# A nanobody against FRMPD2, variant by variant

The surface this nanobody covered on human FERM and PDZ domain-containing protein 2 (FRMPD2) consisted of an exposed strand edge, a helix lying beside it, and a polar patch from much earlier in the chain. No binding was measured for this account, and all structures and outcomes are computed predictions.

Target sequence: RDLCVVLLNGQHLEVKCDVESTVGAVFNAVTSFANLEELTYFGLAYMKSKEFFFLDSETRLCKIAPEGWREQPQKTSMNTFTLFLRIKFFVSHYGLLQHSLTRHQFYLQLRKDILEERLYCNEEILLQLGVLALQAEFGNYPKEQVESKPYFHVEDYIPASLIERMTALRVQVEVSEMHRLSSALWGEDAELKFLRVTQQLPEYGVLVHQVFSEKRRPEEEMALGICAKGVIVYEVKNNSRIAMLRFQWRETGKISTYQKKFTITSSVTGKKHTFVTDSAKTSKYLLDLCSAQHGFNAQMG

Starting nanobody: AVQLQASGGGFVQPGGSLRLSCAASGFTFSDDRMGWFRQAPGKEREFVSAISWSGGSTYYADSVKGRFTISRDNSKNTVYLQMNSLRAEDTATYYCAKMTGYDWETGTYTFDYWGQGTQVTVSS

Folding the sequences together gives this model.
Amino acid sequence: RDLCVVLLNGQHLEVKCDVESTVGAVFNAVTSFANLEELTYFGLAYMKSKEFFFLDSETRLCKIAPEGWREQPQKTSMNTFTLFLRIKFFVSHYGLLQHSLTRHQFYLQLRKDILEERLYCNEEILLQLGVLALQAEFGNYPKEQVESKPYFHVEDYIPASLIERMTALRVQVEVSEMHRLSSALWGEDAELKFLRVTQQLPEYGVLVHQVFSEKRRPEEEMALGICAKGVIVYEVKNNSRIAMLRFQWRETGKISTYQKKFTITSSVTGKKHTFVTDSAKTSKYLLDLCSAQHGFNAQMG
Amino acid sequence: AVQLQASGGGFVQPGGSLRLSCAASGFTFSDDRMGWFRQAPGKEREFVSAISWSGGSTYYADSVKGRFTISRDNSKNTVYLQMNSLRAEDTATYYCAKMTGYDWETGTYTFDYWGQGTQVTVSS
Repeated sequence: RDLCVVLLNGQHLEVKCDVESTVGAVFNAVTSFANLEELTYFGLAYMKSKEFFFLDSETRLCKIAPEGWREQPQKTSMNTFTLFLRIKFFVSHYGLLQHSLTRHQFYLQLRKDILEERLYCNEEILLQLGVLALQAEFGNYPKEQVESKPYFHVEDYIPASLIERMTALRVQVEVSEMHRLSSALWGEDAELKFLRVTQQLPEYGVLVHQVFSEKRRPEEEMALGICAKGVIVYEVKNNSRIAMLRFQWRETGKISTYQKKFTITSSVTGKKHTFVTDSAKTSKYLLDLCSAQHGFNAQMG
Repeated sequence: AVQLQASGGGFVQPGGSLRLSCAASGFTFSDDRMGWFRQAPGKEREFVSAISWSGGSTYYADSVKGRFTISRDNSKNTVYLQMNSLRAEDTATYYCAKMTGYDWETGTYTFDYWGQGTQVTVSS
């Protein structure tokens, strides 16, 4: 049977597999195709409600496949089975990555996350990152450029929300001028500077998932940010996240789940903090994600 | 309500074998990690073995490695412990348990929802 894996460069890879195949088998095929050697940072994920959920390597594809995928000989009447190659574990500094191809994957995902507004930063930084992406692709400002004719599509470099606030014309002018005035920088060097800027962002490497408050009205939206340093609790209003609490792995604590409930118990305060998820499966996933991120933190030592 | 019923214990001579079973209900068995623990009289409960939800990953205490095998049958909501080459020190009440948490001080998963145990006695 066929499934589609979306790579970070935007390529859609068709993978032939058996109904008994595991996520691990697909991961090995995809990473071999992409020539990735530093595999520990990556995972396969499915998307649900605009969030990525990482799969264990031992998961059988039939457990997660769309209805009818096992029985369908042709794509005549069912949804495509799609997984995503994503970075699960983010290093604190790109210099810890030993292979240039690995750094390029980090760049691709961070750029995509900026454009798709999963990773936020202020307007000045968004413009800077757009220029760095231009430099990575085109190098220096084109010497033969006709000033009245654009040489790039603003939506490829700047998030839609900023384009709406500034207008496309102003964005084009500002980015073009910044590109023109930039020092010579291209290819991997521009990507490394992109990485340097993004790794300083407060939400760098933070995997964000929607949850709800137990103690207040059930509809009060919150989020958990799970990363190599710990867990961040956000209050969510008008598509804006405000950090309310932080739990660091270096401080003692524990996590428990019961049905849809996810509870963090801090040894520092002795307090329990309980959140409601959309399903028992989600609460268990968040526990496993915390376990995985804590393990990665120990390795970074 | 989560219910775990362990069975299959008994009396056996050193070097013998037993197979324990644990029937589970009250949760989605195929989505959870399961484990076996044991407690000898006057001693604290100790970890014996654990298995991932699919059965693809298994874990064993050093004291039982190579002698015990954990397995599961998700169609029957049952986890098994095959115990071979039994020794007197394996004498204990054996409990199955369901994972419920993670303690990041120790870096270990925690198990709750204990079933009633089944007695294993190894004596000459």

Numbering runs sequentially along each chain and follows no antibody scheme. In the starting model, binder CDR3 residues T100, Y102 and W104 made backbone hydrogen bonds to the target strand at T257, I255 and G253, while binder Y109 lay against the helix. CDR1 reached target K63 and K284, and CDR2 covered target E58 and T59. Each variant was built on and compared with the best sequence so far, called the working design.

## Variant 1: M99D and E105S

Both replacements were in CDR3, where M99 had rested on target L287 and E105 against target T252. Basically, the pair pushed predicted binding sharply downward, and the starting sequence remained the working design.

The nanobody could no longer be placed reliably, so there were no new contacts to inspect. A short, charged aspartate may have been a poor neighbor for the leucine, although this comparison alone could not separate the two replacements.

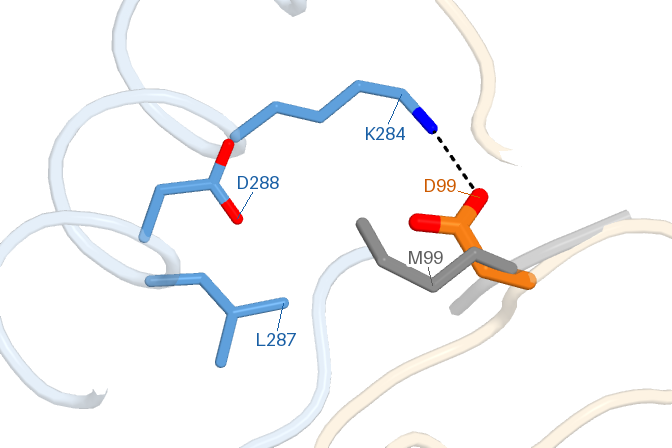
Binder M99D near target K284, L287 and D288, with the old side chain in gray, the new one in orange and target residues in blue. Here and below, any dashes link polar atoms that lie close in one sampled model; the description keeps to bonds found in a majority of the models.

## Variant 2: M99Q and G101W

Glutamine replaced the methionine on target L287, and tryptophan replaced binder G101, which had only grazed target I255, S256 and L287. Here the replacements lowered predicted binding steeply, and neither was kept.

Again there was no dependable model of the complex. G101 sat between residues that paired with the target strand, so a bulky ring there could plausibly have pried the backbones apart. Losing the methionine may also have mattered.

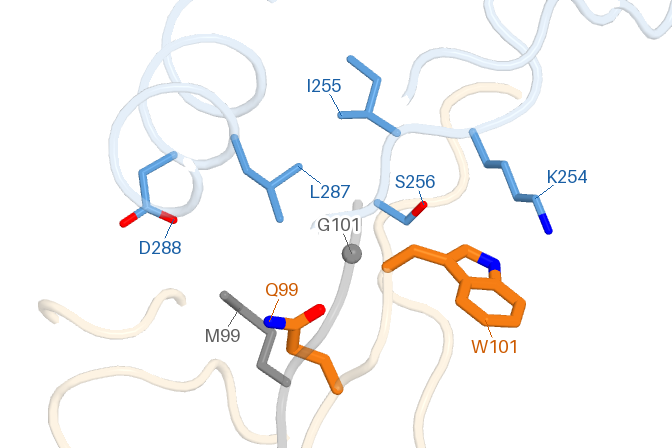
Binder G101W and M99Q with target K254, I255, S256, L287 and D288.

## Variant 3: M99E and W104F

Binder M99, on target L287, became glutamate, and W104 became phenylalanine. The tryptophan had nestled among target W249, T252, G253, K254, I255, I264 and H294, hydrogen bonding to the backbone of W249 and E251. For this pair, the model expected binding to rise, and the variant became the working design.

F104 kept most of that pocket and the backbone bond to G253, but gave up I264 and the other hydrogen bonds. E99 left L287 and sat near the like charge of target D288. Elsewhere, binder S54 gained a hydrogen bond to target E58 and binder T110 met target K254, while E105 and Y109 of the binder lost some packing. The smaller ring may have let the loop settle better, but the local contacts did not explain the gain, and neither replacement could take sole credit.

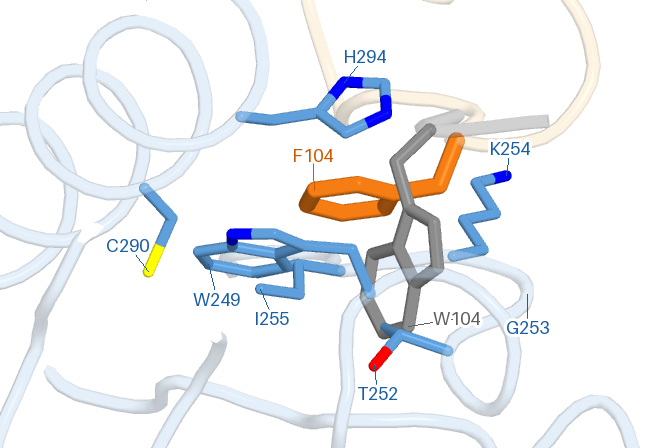
Binder W104F among target W249, T252, G253, K254, I255 and H294.

## Variant 4: G101A and F104W

Binder G101, in glancing contact with the target strand and L287, gained a methyl group, and F104, in the pocket between target W249 and H294, returned to tryptophan. The prediction was for a much looser binder than the working design, so both were dropped.

No trustworthy arrangement emerged. Position 101 may have had no room even for alanine, but the larger ring at 104 was an equally possible cause.

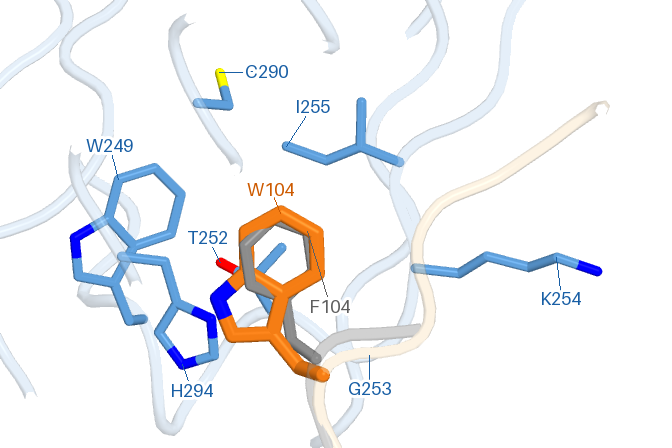
Binder F104W with target W249, K254, I255, C290 and H294.

## Variant 5: W53E and F104W

In CDR2, W53 had leaned on target T59. It became glutamate, while tryptophan again replaced F104 in its pocket. Basically, this combination drove computed binding far downward, and the working design stood.

The binding geometry was left uncertain. Glutamate would have removed a broad packing surface and brought negative charge toward target D56 and E58, a plausible penalty that could not be separated from F104W.

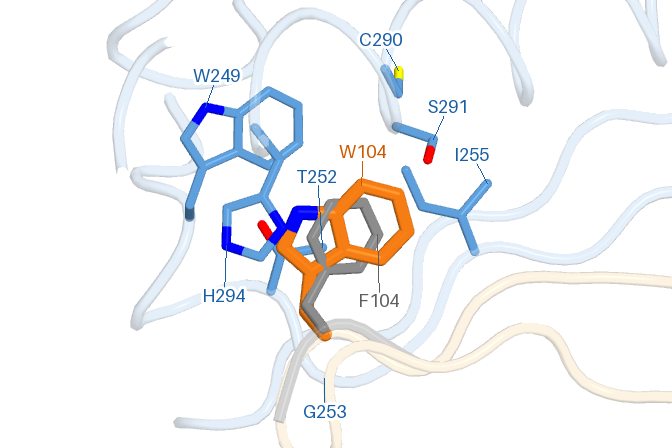
Binder F104W beside target W249, T252, I255, S291 and H294.

## Variant 6: E99D and F104W

Binder E99, near target D288, was shortened to aspartate, alongside the same replacement of the pocket phenylalanine. Here the changes greatly lowered expected binding and were not carried forward.

The model settled on no convincing complex. This sequence differed from the starting one only by M99D, which suggested that aspartate was poorly tolerated at 99, at least with tryptophan at 104. Its shorter side chain may have left the charge less freedom to avoid L287 and D288.

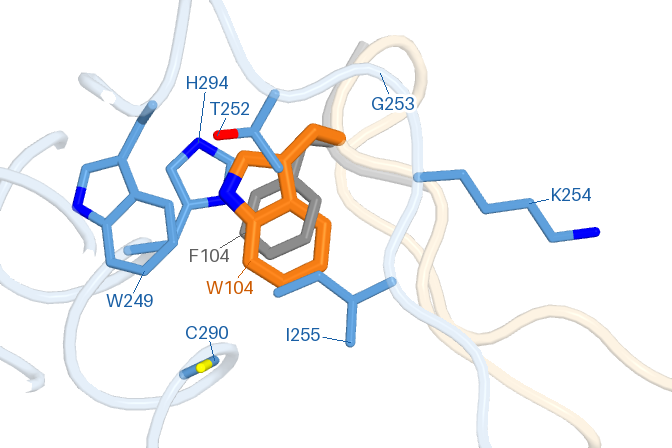
Binder F104W and target W249, G253, K254, I255 and H294.

## Variant 7: Y102H and F104W

Binder Y102 had bridged strand and helix, pairing with the backbone of target I255, lying against L287 and S291, and hydrogen bonding to H294. It became histidine, and nearby F104 became tryptophan. For these replacements, the model expected binding to fall a long way, and they were discarded.

New contacts could not be assigned with confidence, though histidine may have been too short to span the same gap. Variants 4 to 7 all carried F104W, so their partner replacements could not be blamed individually. Tryptophan had fitted in the starting design, and its fit may have depended on having M99 as well.

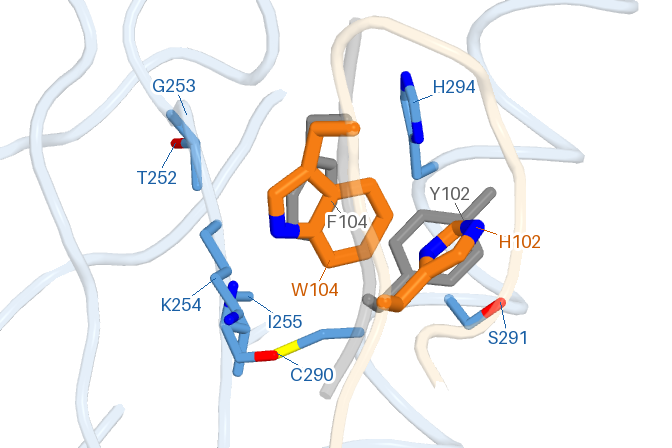
Binder F104W and Y102H with target G253, I255, C290, S291 and H294.

## Variant 8: D32Y

In CDR1, tyrosine replaced D32, which had lain against target K284 and formed a salt bridge with it. The binder was predicted to be much tighter, and D32Y joined the working design.

Y32 still packed against K284, and binder E99 now did too. Binder K98 no longer sat close to that lysine, although binder R33 approached it, and S52 and S57 in CDR2 lost hydrogen bonds to target E58. Lysine has a long hydrocarbon stem, and covering it with a ring was probably worth more than the original salt bridge, especially with E99 available to balance the charge.

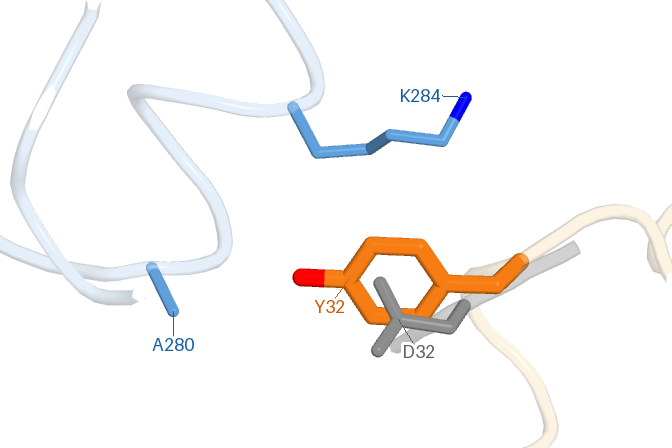
Binder D32Y beside target A280 and K284.

## Variant 9: F104I

Isoleucine replaced binder F104, whose ring had touched target W249, H294 and the stretch from T252 to I255. Basically, F104I left predicted binding about where it was, and phenylalanine stayed.

I104 lost contact with K254 and I255 but kept the remaining packing and the backbone bond to G253. The pocket apparently accepted a medium-sized hydrophobic side chain without requiring an aromatic one.

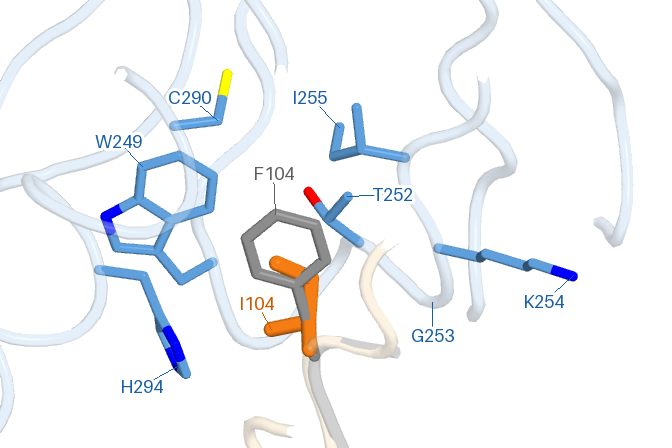
Binder F104I among target W249, T252, G253, K254, I255 and H294.

## Variant 10: T110M

In CDR3, T110 had rested against target K254 and was changed to methionine. Here the replacement kept modelled binding roughly steady and was not adopted.

M110 touched the same lysine, while the hydrogen bond from binder Y102 to target H294 and the salt bridge from binder D112 to K254 disappeared. Any benefit from the longer, flexible side chain may have been offset by those losses.

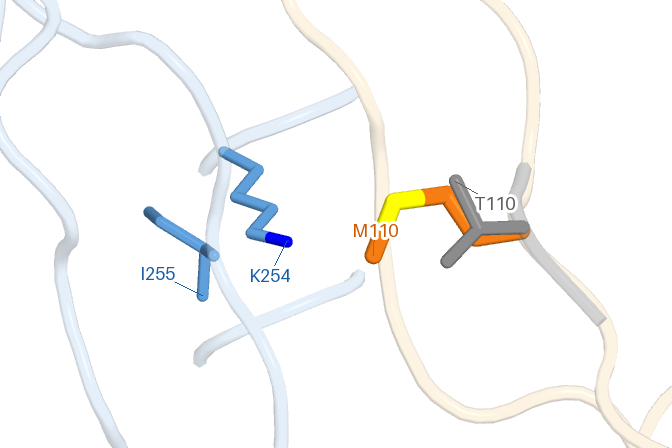
Binder T110M next to target K254 and I255.

## Variant 11: T110Y

The same threonine on target K254 was next changed to tyrosine. For T110Y, the model expected binding to rise, and it entered the working design.

Y110 lay against the lysine, and binder D103 now packed there too, although the D112 salt bridge was again lost. A flat, rigid ring probably supported the lysine stem better than threonine or methionine had, echoing Y32 on target K284.

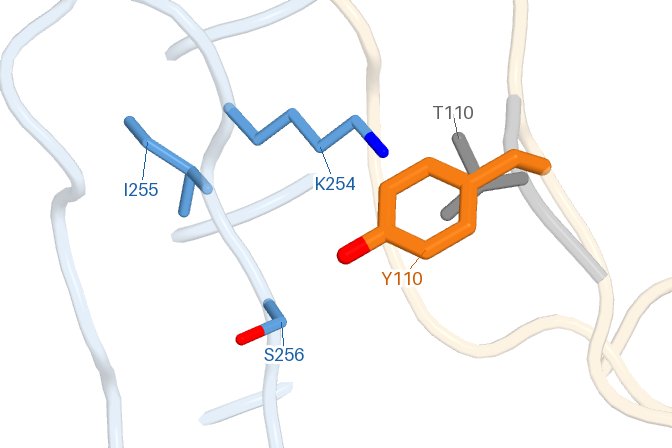
Binder T110Y with target K254, I255 and S256.

## Variant 12: Y110D

Aspartate replaced binder Y110, putting a negative charge where the ring had met target K254. The computed result was a looser binder than the working design, so tyrosine was retained.

D110 did form a salt bridge with K254. However, binder D103 left that lysine, Y109 lost its hydrogen bond to target D288, and Y102 traded packing on target H294 for L287, while F104 picked up target C290. Charge pairing seemed a poor substitute for the ring and the loop arrangement that came with it.

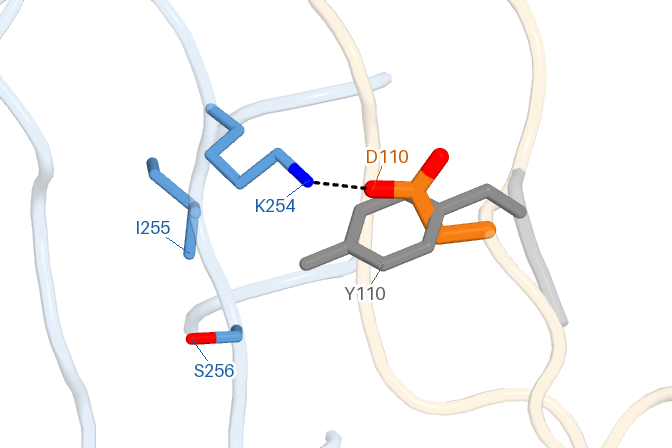
Binder Y110D with target K254, I255 and S256.

## Variant 13: Y110V

The binder's tyrosine on target K254 was exchanged for the small, branched valine. Basically, Y110V pushed expected binding downward, and the working design was unchanged.

V110 still touched K254, binder D112 regained its salt bridge there, and F104 reached target C290. But D103 lost its packing, and binder Y109 lost its hold on target L287 and D288. Hydrophobic character alone appeared insufficient, perhaps because the broad ring also helped position its neighbors.

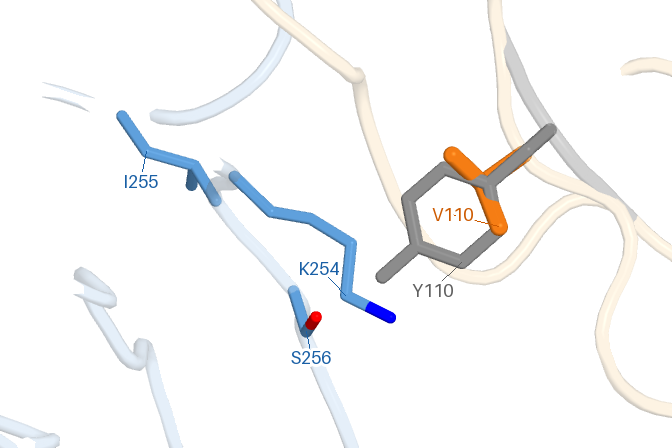
Binder Y110V with target K254, I255 and S256.

## Variant 14: R33Q

In CDR1, glutamine replaced R33, which had formed a salt bridge with target D288 while sitting near the positive charge of target K284. The binder was predicted to be about on par with the working design, and arginine stayed.

Q33 made no persistent contact with the target. Removing an attraction and a repulsion together may have left the balance much the same.

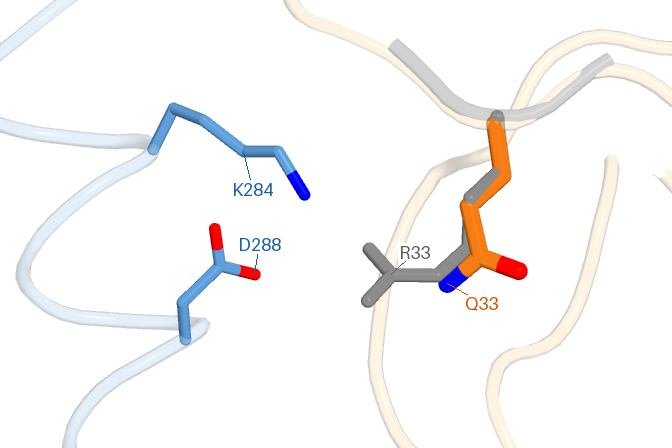
Binder R33Q near target K284 and D288.

## The final design and what the target favors

The best design was variant 11, carrying D32Y, M99E, W104F and T110Y. Its interface was modelled with confidence, and its predicted binding was far better than that of the starting nanobody.

Final sequence: AVQLQASGGGFVQPGGSLRLSCAASGFTFSDYRMGWFRQAPGKEREFVSAISWSGGSTYYADSVKGRFTISRDNSKNTVYLQMNSLRAEDTATYYCAKETGYDFETGTYYFDYWGQGTQVTVSS

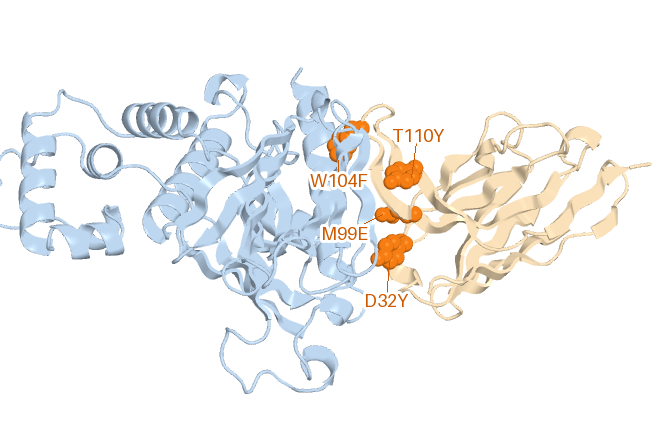
The whole final complex, with the target in pale blue, the binder in pale orange and side chains that differ from the start as orange spheres.

The predictions favored a CDR3 that paired its backbone with the target strand through positions 100, 102 and 104, while Y102 and Y109 packed and hydrogen bonded along the helix. At 104, phenylalanine or isoleucine suited the pocket between target W249 and H294. In CDR2, W53 and S54 supplied packing and hydrogen bonds to the patch around target E58.

The clearest preference was for tyrosine against the target's lysines, with binder position 32 on K284 and 110 on K254. At both sites it outperformed a salt-bridging aspartate. Binder E99 ended up paired with K284 and D31 with target K281, whereas the charge at binder position 33 appeared dispensable.

The predictions argued against small side chains at 110 and against aspartate at 99. More tentatively, because these replacements came only in pairs, they also disfavored adding a side chain at 101, placing an acid at 53 or histidine at 102, and using tryptophan at 104 once M99 was gone.